# Antibody Fv replacements against a PqqD family protein

The target is a PqqD family protein from Actinomycetes: MTIEQAPVRTVYALEPDVRIRPLPEWAGALVYTPHSPDLHYLNTTAWTVLELCPGRTRDELAEAFVEFVGDTGVEPEQARELLADTVATLRKQHIIAETG

The starting Fv, with heavy chain (HC) and light chain (LC) each numbered sequentially: VH: DVKLVESGGGLVKLGGSLKLSCAASGFTFSRYTMSWVRQTPEKRLELVAVISTASLWTYYPDTVKGRFTISRDNAQNTLYLQMSSLKSEDTALYYCARAIIRSLYAMDYWGQGTTLTVSS VL: DVVMTQTPLSLPVSLGDQASISCRSSQSLLTDDGFTFLHWYLQKPGQSPKLLIYKASKRFSGVPDRFSGSGSGTDFTLKISRVEAEDLGVYFCSQSMSPNPTFGGGTKLEIK

The two are predicted to dock like this:
């Protein structure tokens, strides 16, 4: 039996101890980052990106997000731009990180 | 083929407890938000509970909050609903349902349901 | 909670008729970033609900094009251009603005 080392995948993950509270009757969420203490409001777009992040590579996240917005008439290039901006914001807020 | 199979329903007395299970197959269970939705004898549909992909958050309407607990075992592709302090208004057909991103999308696949009857 | 009101409660039709079902929400289902979270389900006799239309107007995979959804804000309509026997059952609208989706009371489509 040959055991091969799995390829290293760089995926998104939530920062440690991040807490998420969905907002009833509002398509968004509150997120608390205890290690850079702050409370963040996420609109529908940001919350969708956050929900799609865990365990996905950059390419997998982009594919999922383009599919999510594609039935709203947003072109793929515009979707990728919005995604990149959203990811940058979530990283700056210490909500998500890349691992691997 | 997406498949959701509920089990564990039955007849329970007022104030009793029961645990429902839902076996999932045909998709990557850990990537989907999952829900329990019930259909009353009057045929109304009501959310019971929602759980995110990695159990990062749960949600319960006030009607069941504190009495019901949703959980999941992503390794066994199984969704659970622990119910306690059961009331007559909990009598319903309980469905397991899948959504790709919490409740922003509709519930695209539903199981066949399992019946809970609460008797005095 | 967002209240969903469907009319009519019962809709008797002849096969081949056009059918129209109304759904009204107690608050706008349009988000600030442009999403509309209104969906339609069909529950055929003896079956579980099945997704028919999502995001107000998008047909789910395998749904015939005789089904169309329209509307905005608080007022939504499901139309069936030529009713077939397989379309009979109860139609539910639903909102998903939050993790607490709520459902309309249902509209039973049945033969006259």
């Amino acid at each position: 039996m040959t055991i091969e080392q799995a390829p290293v995948r760089t995926v998104y993950a939530l920062e440690p101890d991040v807490r998420i509270r969905p907002l009833p009757e509002w398509a968004g969420a509150l997120v608390y980052t205890p290690h850079s203490p702050d409370l963040h409001y996420l609109n529908t777009t940001a919350w969708t990106v956050l929900e799609l992040c865990p365990g996905r590579t950059r390419d997998e996240l982009a594919e999922a997000f383009v599919e999510f917005v594609g039935d709203t008439g947003v072109e793929p290039e515009q979707a990728r731009e919005l995604l990149a901006d959203t990811v940058a914001t979530l990283r700056k807020q210490h909500i998500i990180a890349e691992t691997g | 083929d997406v498949k959701l199979v509920e089990s564990g329903g039955g007849l329970v007395k007022l104030g009793g407890s029961l645990k429902l299970s839902c076996a999932a197959s045909g998709f990557t269970f850990s990537r989907y938000t999952m829900s329990w939705v019930r259909q009353t004898p009057e045929k109304r549909l009501e959310l019971v509970a929602v759980i995110s992909t990695a159990s990062l958050w749960t949600y319960y309407p006030d009607t069941v909050k504190g009495r019901f607990t949703i959980s999941r075992d992503n390794a066994q592709n199984t969704l659970y609903l622990q119910m306690s302090s059961l009331k007559s208004e909990d009598t319903a057909l309980y469905y397991c349902a899948r959504a790709i991103i919490r409740s922003l999308y509709a519930m695209d696949y539903w199981g066949q349901g399992t019946t809970l009857t609460v008797s005095s | 909670d967002v209240v969903m009101t469907q009319t009519p409660l019962s809709l008797p039709v002849s096969l081949g008729d056009q059918a129209s079902i109304s759904c009204r929400s107690s608050q706008s289902l349009l988000t600030d970033d442009g999403f509309t979270f209104l969906h339609w389900y069909l529950q055929k006799p003896g079956q579980s609900p099945k997704l028919l239309i999502y995001k107000a107007s998008k047909r789910f995979s395998g749904v015939p094009d005789r089904f169309s959804g329209s509307g905005s804000g608080t007022d939504f309509t499901l139309k069936i251009s030529r009713v077939e026997a397989e379309d009979l059952g109860v139609y539910f609208c639903s909102q998903s603005m939050s993790p607490n989706p709520t459902f309309g009371g249902g509209t039973k489509l049945e033969i006259k």

All structures here are modeled, and the effects on binding are estimates that no experiment has checked.

## Step 1: LC D33Q

LC D33, in CDR-L1, hydrogen-bonds to target N43 and T45 and rests against T44. With D33Q, the binder is a comparable predicted hit to the baseline, the starting design.

Glutamine only grazes target N43 and T45, and LC M97 loses its backbone bond to target A27. The contacts don't explain why this costs so little. Aspartate stays.

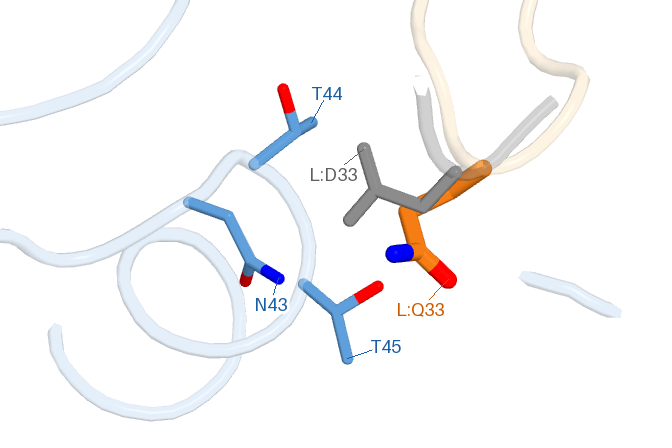
LC D33Q with target N43, T44 and T45, showing the old side chain in gray, the new in orange and the target in blue. The close-ups each come from a single predicted structure, whose polar contacts are dashed; the description keeps to bonds found in a majority of the models.

## Step 2: LC S98Q

LC S98, in CDR-L3, sits against target P24. The predicted effect of S98Q on binding is essentially none.

Glutamine keeps that contact and hydrogen-bonds to the P24 backbone, a gain possibly offset by immobilizing a flexible side chain. The baseline stands.

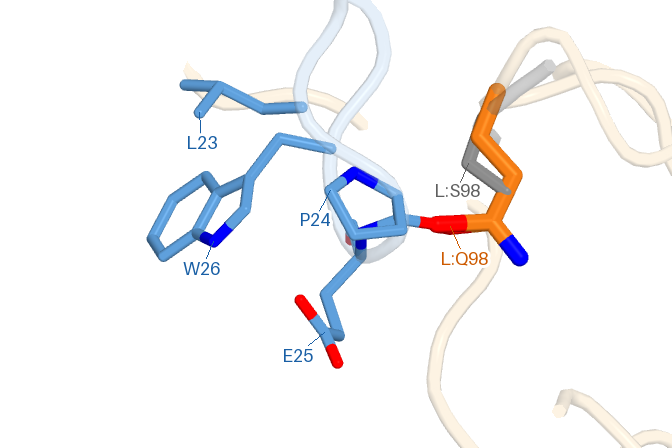
LC S98Q beside target L23 through W26.

## Step 3: LC S98G

S98G removes the LC side chain that touches target P24. The modeled grip tightens, and this becomes the baseline.

Glycine only brushes target L23 and E25, but neighboring LC M97 gains backbone-to-backbone hydrogen bonds with target E25 and W26. HC R31 also bonds to the target G55 backbone. Glycine's small size and flexibility probably let CDR-L3 settle against the target loop.

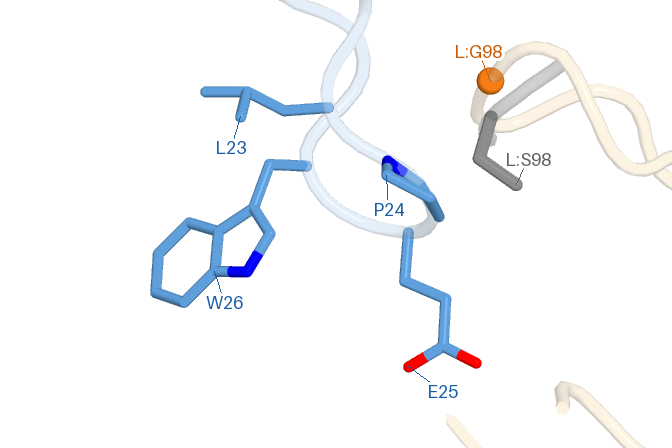
LC S98G beside target L23 through W26.

## Step 4: HC L104I

HC L104, in CDR-H3, contacts target T48 and E51. Basically, L104I leaves predicted binding where it is.

Isoleucine keeps T48 but loses E51, and the bonds from HC R31 to target G55 and LC M97 to target E25 disappear. The site seems tolerant of different branching. Leucine stays.

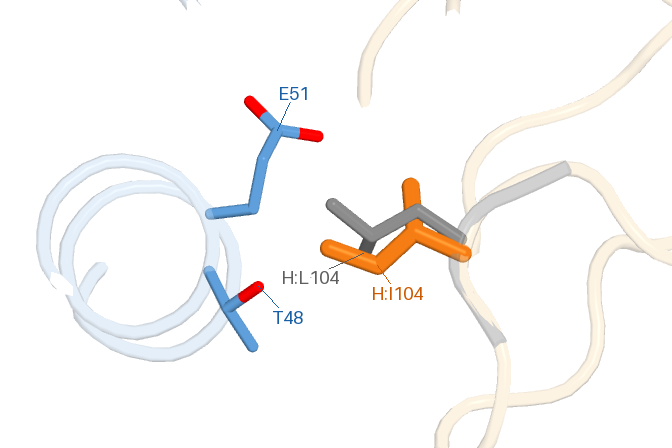
HC L104I with target T48 and E51.

## Step 5: LC T31E

LC T31, in CDR-L1, lightly touches target A27 and T44. Next to the baseline, T31E is predicted to bind worse, so it is dropped.

Glutamate lies against A27, while LC D33 loses its bond to target N43 and its packing against T44. A longer side chain may disturb the loop's fit.

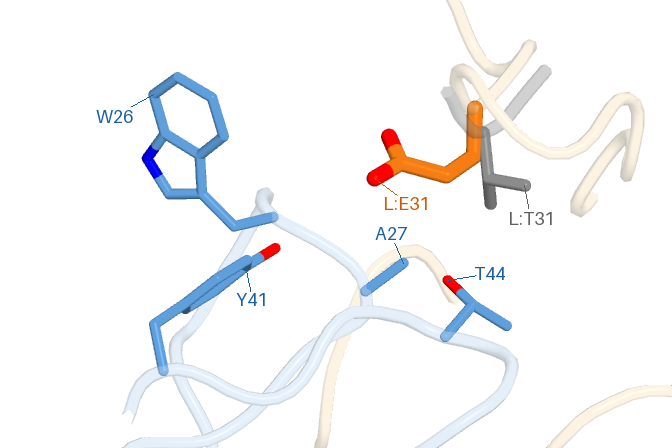
LC T31E with target W26, A27, Y41 and T44.

## Step 6: LC G98K

G98K puts lysine where LC glycine skims target L23 and E25. This variant is expected to bind far less tightly than the baseline and is discarded.

Lysine reaches target W47 and forms a salt bridge with E51, and CDR-H3 gains contacts too. However, LC V2 and Q27 lose hold of target E25. Accommodating lysine likely shifts the Fv at a cost the salt bridge cannot repay.

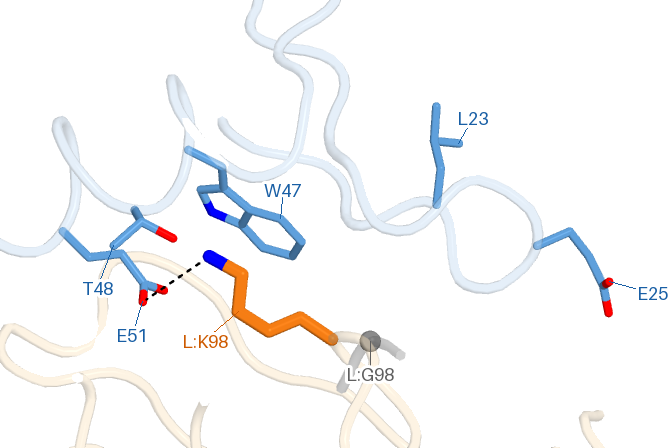
LC G98K with target L23, E25, W47, T48 and E51.

## Step 7: LC G98Y

G98Y puts an aromatic ring at the same LC glycine near target L23 and E25. The result is a weaker predicted hit, so glycine stays.

Tyrosine meets target W47, while LC V2 and M97 lose contacts with target E25. As with lysine, reaching W47 seems to compromise the fit along the target loop.

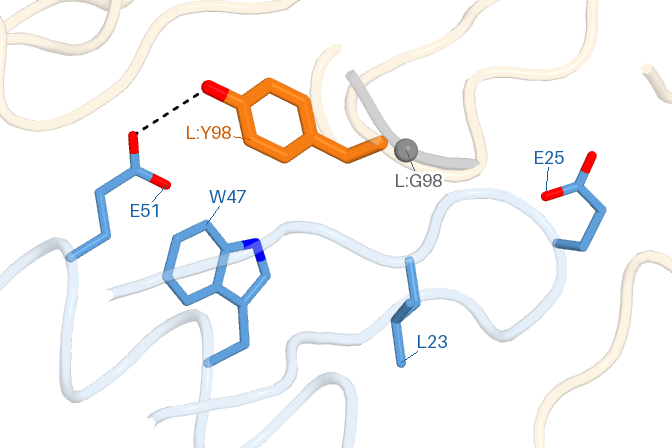
LC G98Y with target L23, E25, W47 and E51.

## Step 8: LC M97W

LC M97, in CDR-L3, pairs its backbone with target E25, W26 and A27 and nestles against E25 and A27. With M97W, computed binding goes down, and methionine is retained.

Tryptophan touches that whole stretch and hydrogen-bonds to the E25 backbone, but the backbone pairing is gone, as is LC V2's contact with E25. The indole may be too bulky here.

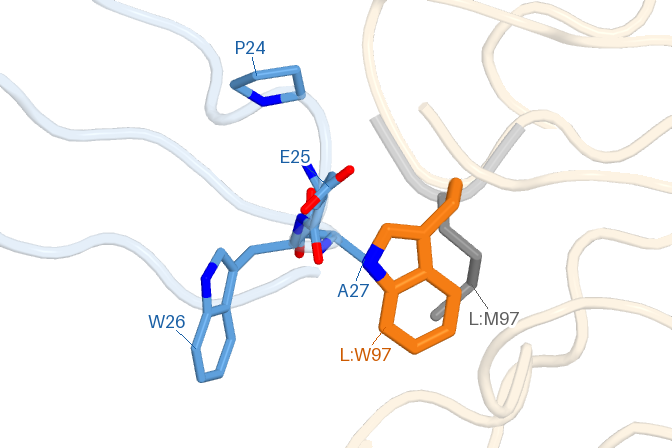
LC M97W beside target P24 through A27.

## Step 9: LC M97Y

M97Y replaces the same LC methionine along target E25 to A27. The modeled grip stays about as it is, and so does the baseline.

Tyrosine lies against that stretch and also gives up the backbone pairing, so that loss alone cannot explain tryptophan's result. The smaller ring may fit well enough to compensate.

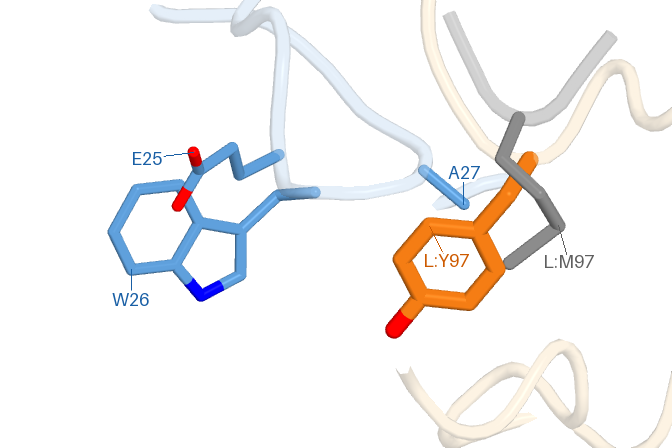
LC M97Y beside target E25, W26 and A27.

## Step 10: HC L104V

L104V shortens the HC leucine touching target T48 and E51. It moves predicted binding neither up nor down, and leucine stays.

Valine makes only glancing contact with target W47 and T48. Together with isoleucine, this suggests that close packing here contributes little.

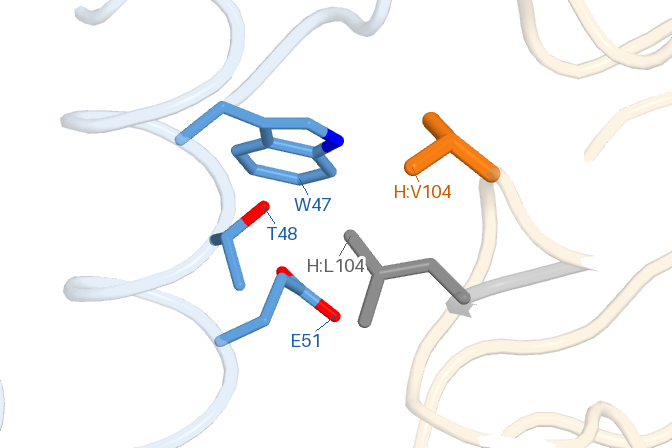
HC L104V with target W47, T48 and E51.

## Step 11: LC T31I

T31I makes the LC residue grazing target A27 and T44 larger and nonpolar. Compared with the baseline, it binds worse in the model and is left behind.

Isoleucine presses against both residues, but LC D33 again loses its bond to target N43 and its packing against T44. Since glutamate does likewise, size seems a likelier cause than charge.

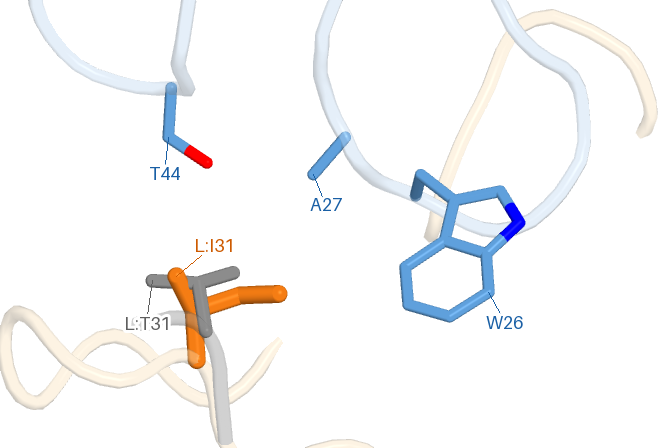
LC T31I with target W26, A27 and T44.

## Step 12: LC K58N

LC K58, in CDR-L2, leans on target D71. The K58N variant is predicted to bind more tightly and becomes the baseline, alongside S98G.

Asparagine touches the same residue, so the contacts don't explain the gain. Evidently, the model does not need a positive charge here, even beside an aspartate.

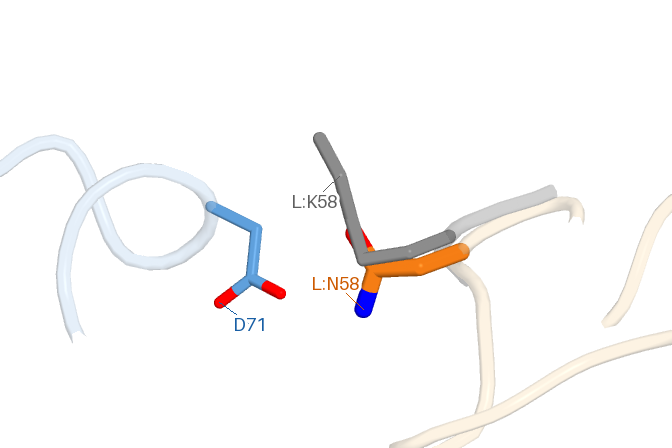
LC K58N with target D71.

## Step 13: LC D33Y

In the current baseline, LC D33 hydrogen-bonds to target T44 and T45. D33Y gives a weaker predicted hit and is not kept.

Tyrosine trades those bonds for contact with target L82, and LC M97 loses its backbone bond to target W26. Given that glutamine was tolerated earlier, the ring's bulk may matter more than the lost charge.

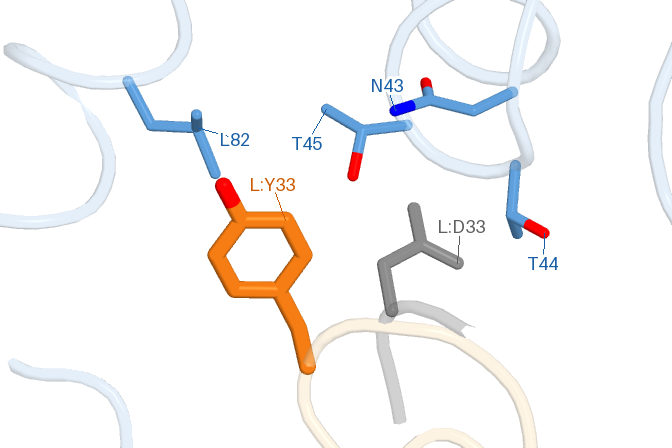
LC D33Y with target N43, T44, T45 and L82.

## Step 14: LC N100R

LC N100, in CDR-L3, has no lasting contact with the target. With N100R, predicted binding goes up, and the replacement joins the baseline.

Arginine makes no lasting contact either. Elsewhere, LC F37 gains target F68, and HC L104 exchanges target E51 for W47. The benefit is presumably indirect, perhaps through loop positioning or attraction to the acidic target.

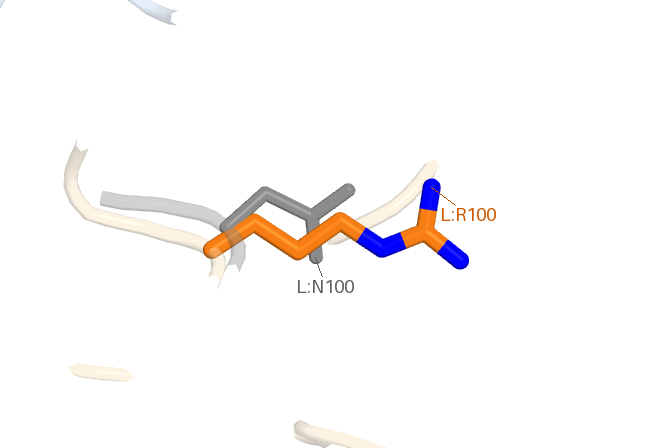
LC N100R, with no target residue close enough to draw.

## Step 15: LC P99G

LC P99, in CDR-L3, rests against target P22. P99G loosens the modeled grip, so proline stays.

Glycine loses P22 and only skims target W47. Despite new HC contacts elsewhere, HC T33 loses its bond to target E51 and HC Y105 its bond to W47. Proline probably supplies both packing and loop rigidity.

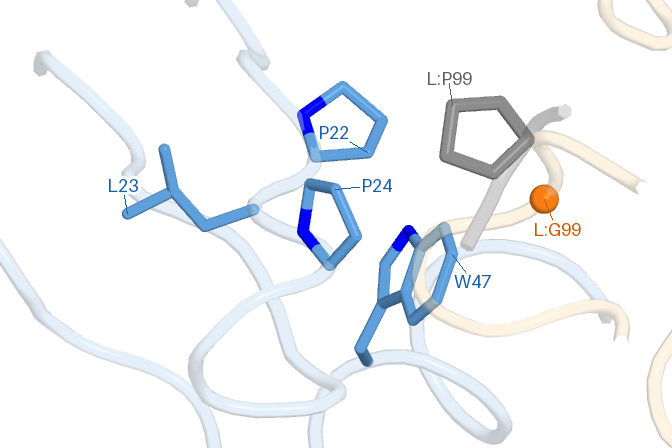
LC P99G with target P22, L23, P24 and W47.

## The final design

The best design carries LC K58N, S98G and N100R. It is predicted to bind far better than the start, with a confidently modeled interface.

Its sequence: VH: DVKLVESGGGLVKLGGSLKLSCAASGFTFSRYTMSWVRQTPEKRLELVAVISTASLWTYYPDTVKGRFTISRDNAQNTLYLQMSSLKSEDTALYYCARAIIRSLYAMDYWGQGTTLTVSS VL: DVVMTQTPLSLPVSLGDQASISCRSSQSLLTDDGFTFLHWYLQKPGQSPKLLIYKASNRFSGVPDRFSGSGSGTDFTLKISRVEAEDLGVYFCSQSMGPRPTFGGGTKLEIK

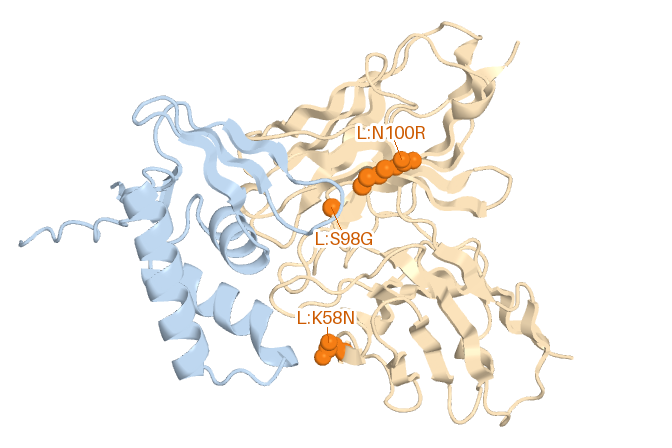
The final complex, with the target in pale blue, the binder in pale orange and side chains that differ from the start as orange spheres.

## What this target wants

The predictions favor CDR-L3 lying close along target P22 to A27: methionine or tyrosine at LC 97, glycine at LC 98 and proline at LC 99. They also favor arginine at LC 100 and asparagine at LC 58, for less clear reasons. Near target N43 to T45, they support a small threonine at LC 31 and aspartate or glutamine at LC 33. HC 104 accepts leucine, isoleucine or valine.

Other modeled anchors were never varied. Aromatic HC W57 covers target I20, P22, W47 and E51, while LC F35 and F37 meet target T44 and F68. Nonpolar HC L56 and I101 touch target L14 and L52, and HC R31 and R102 form salt bridges with target E60 and E67.

The predictions argue against larger side chains at LC 31, tyrosine at LC 33, tryptophan at LC 97, lysine or tyrosine at LC 98, and glycine at LC 99. A new contact, even a salt bridge, seems worth little here if it unsettles the surrounding fit.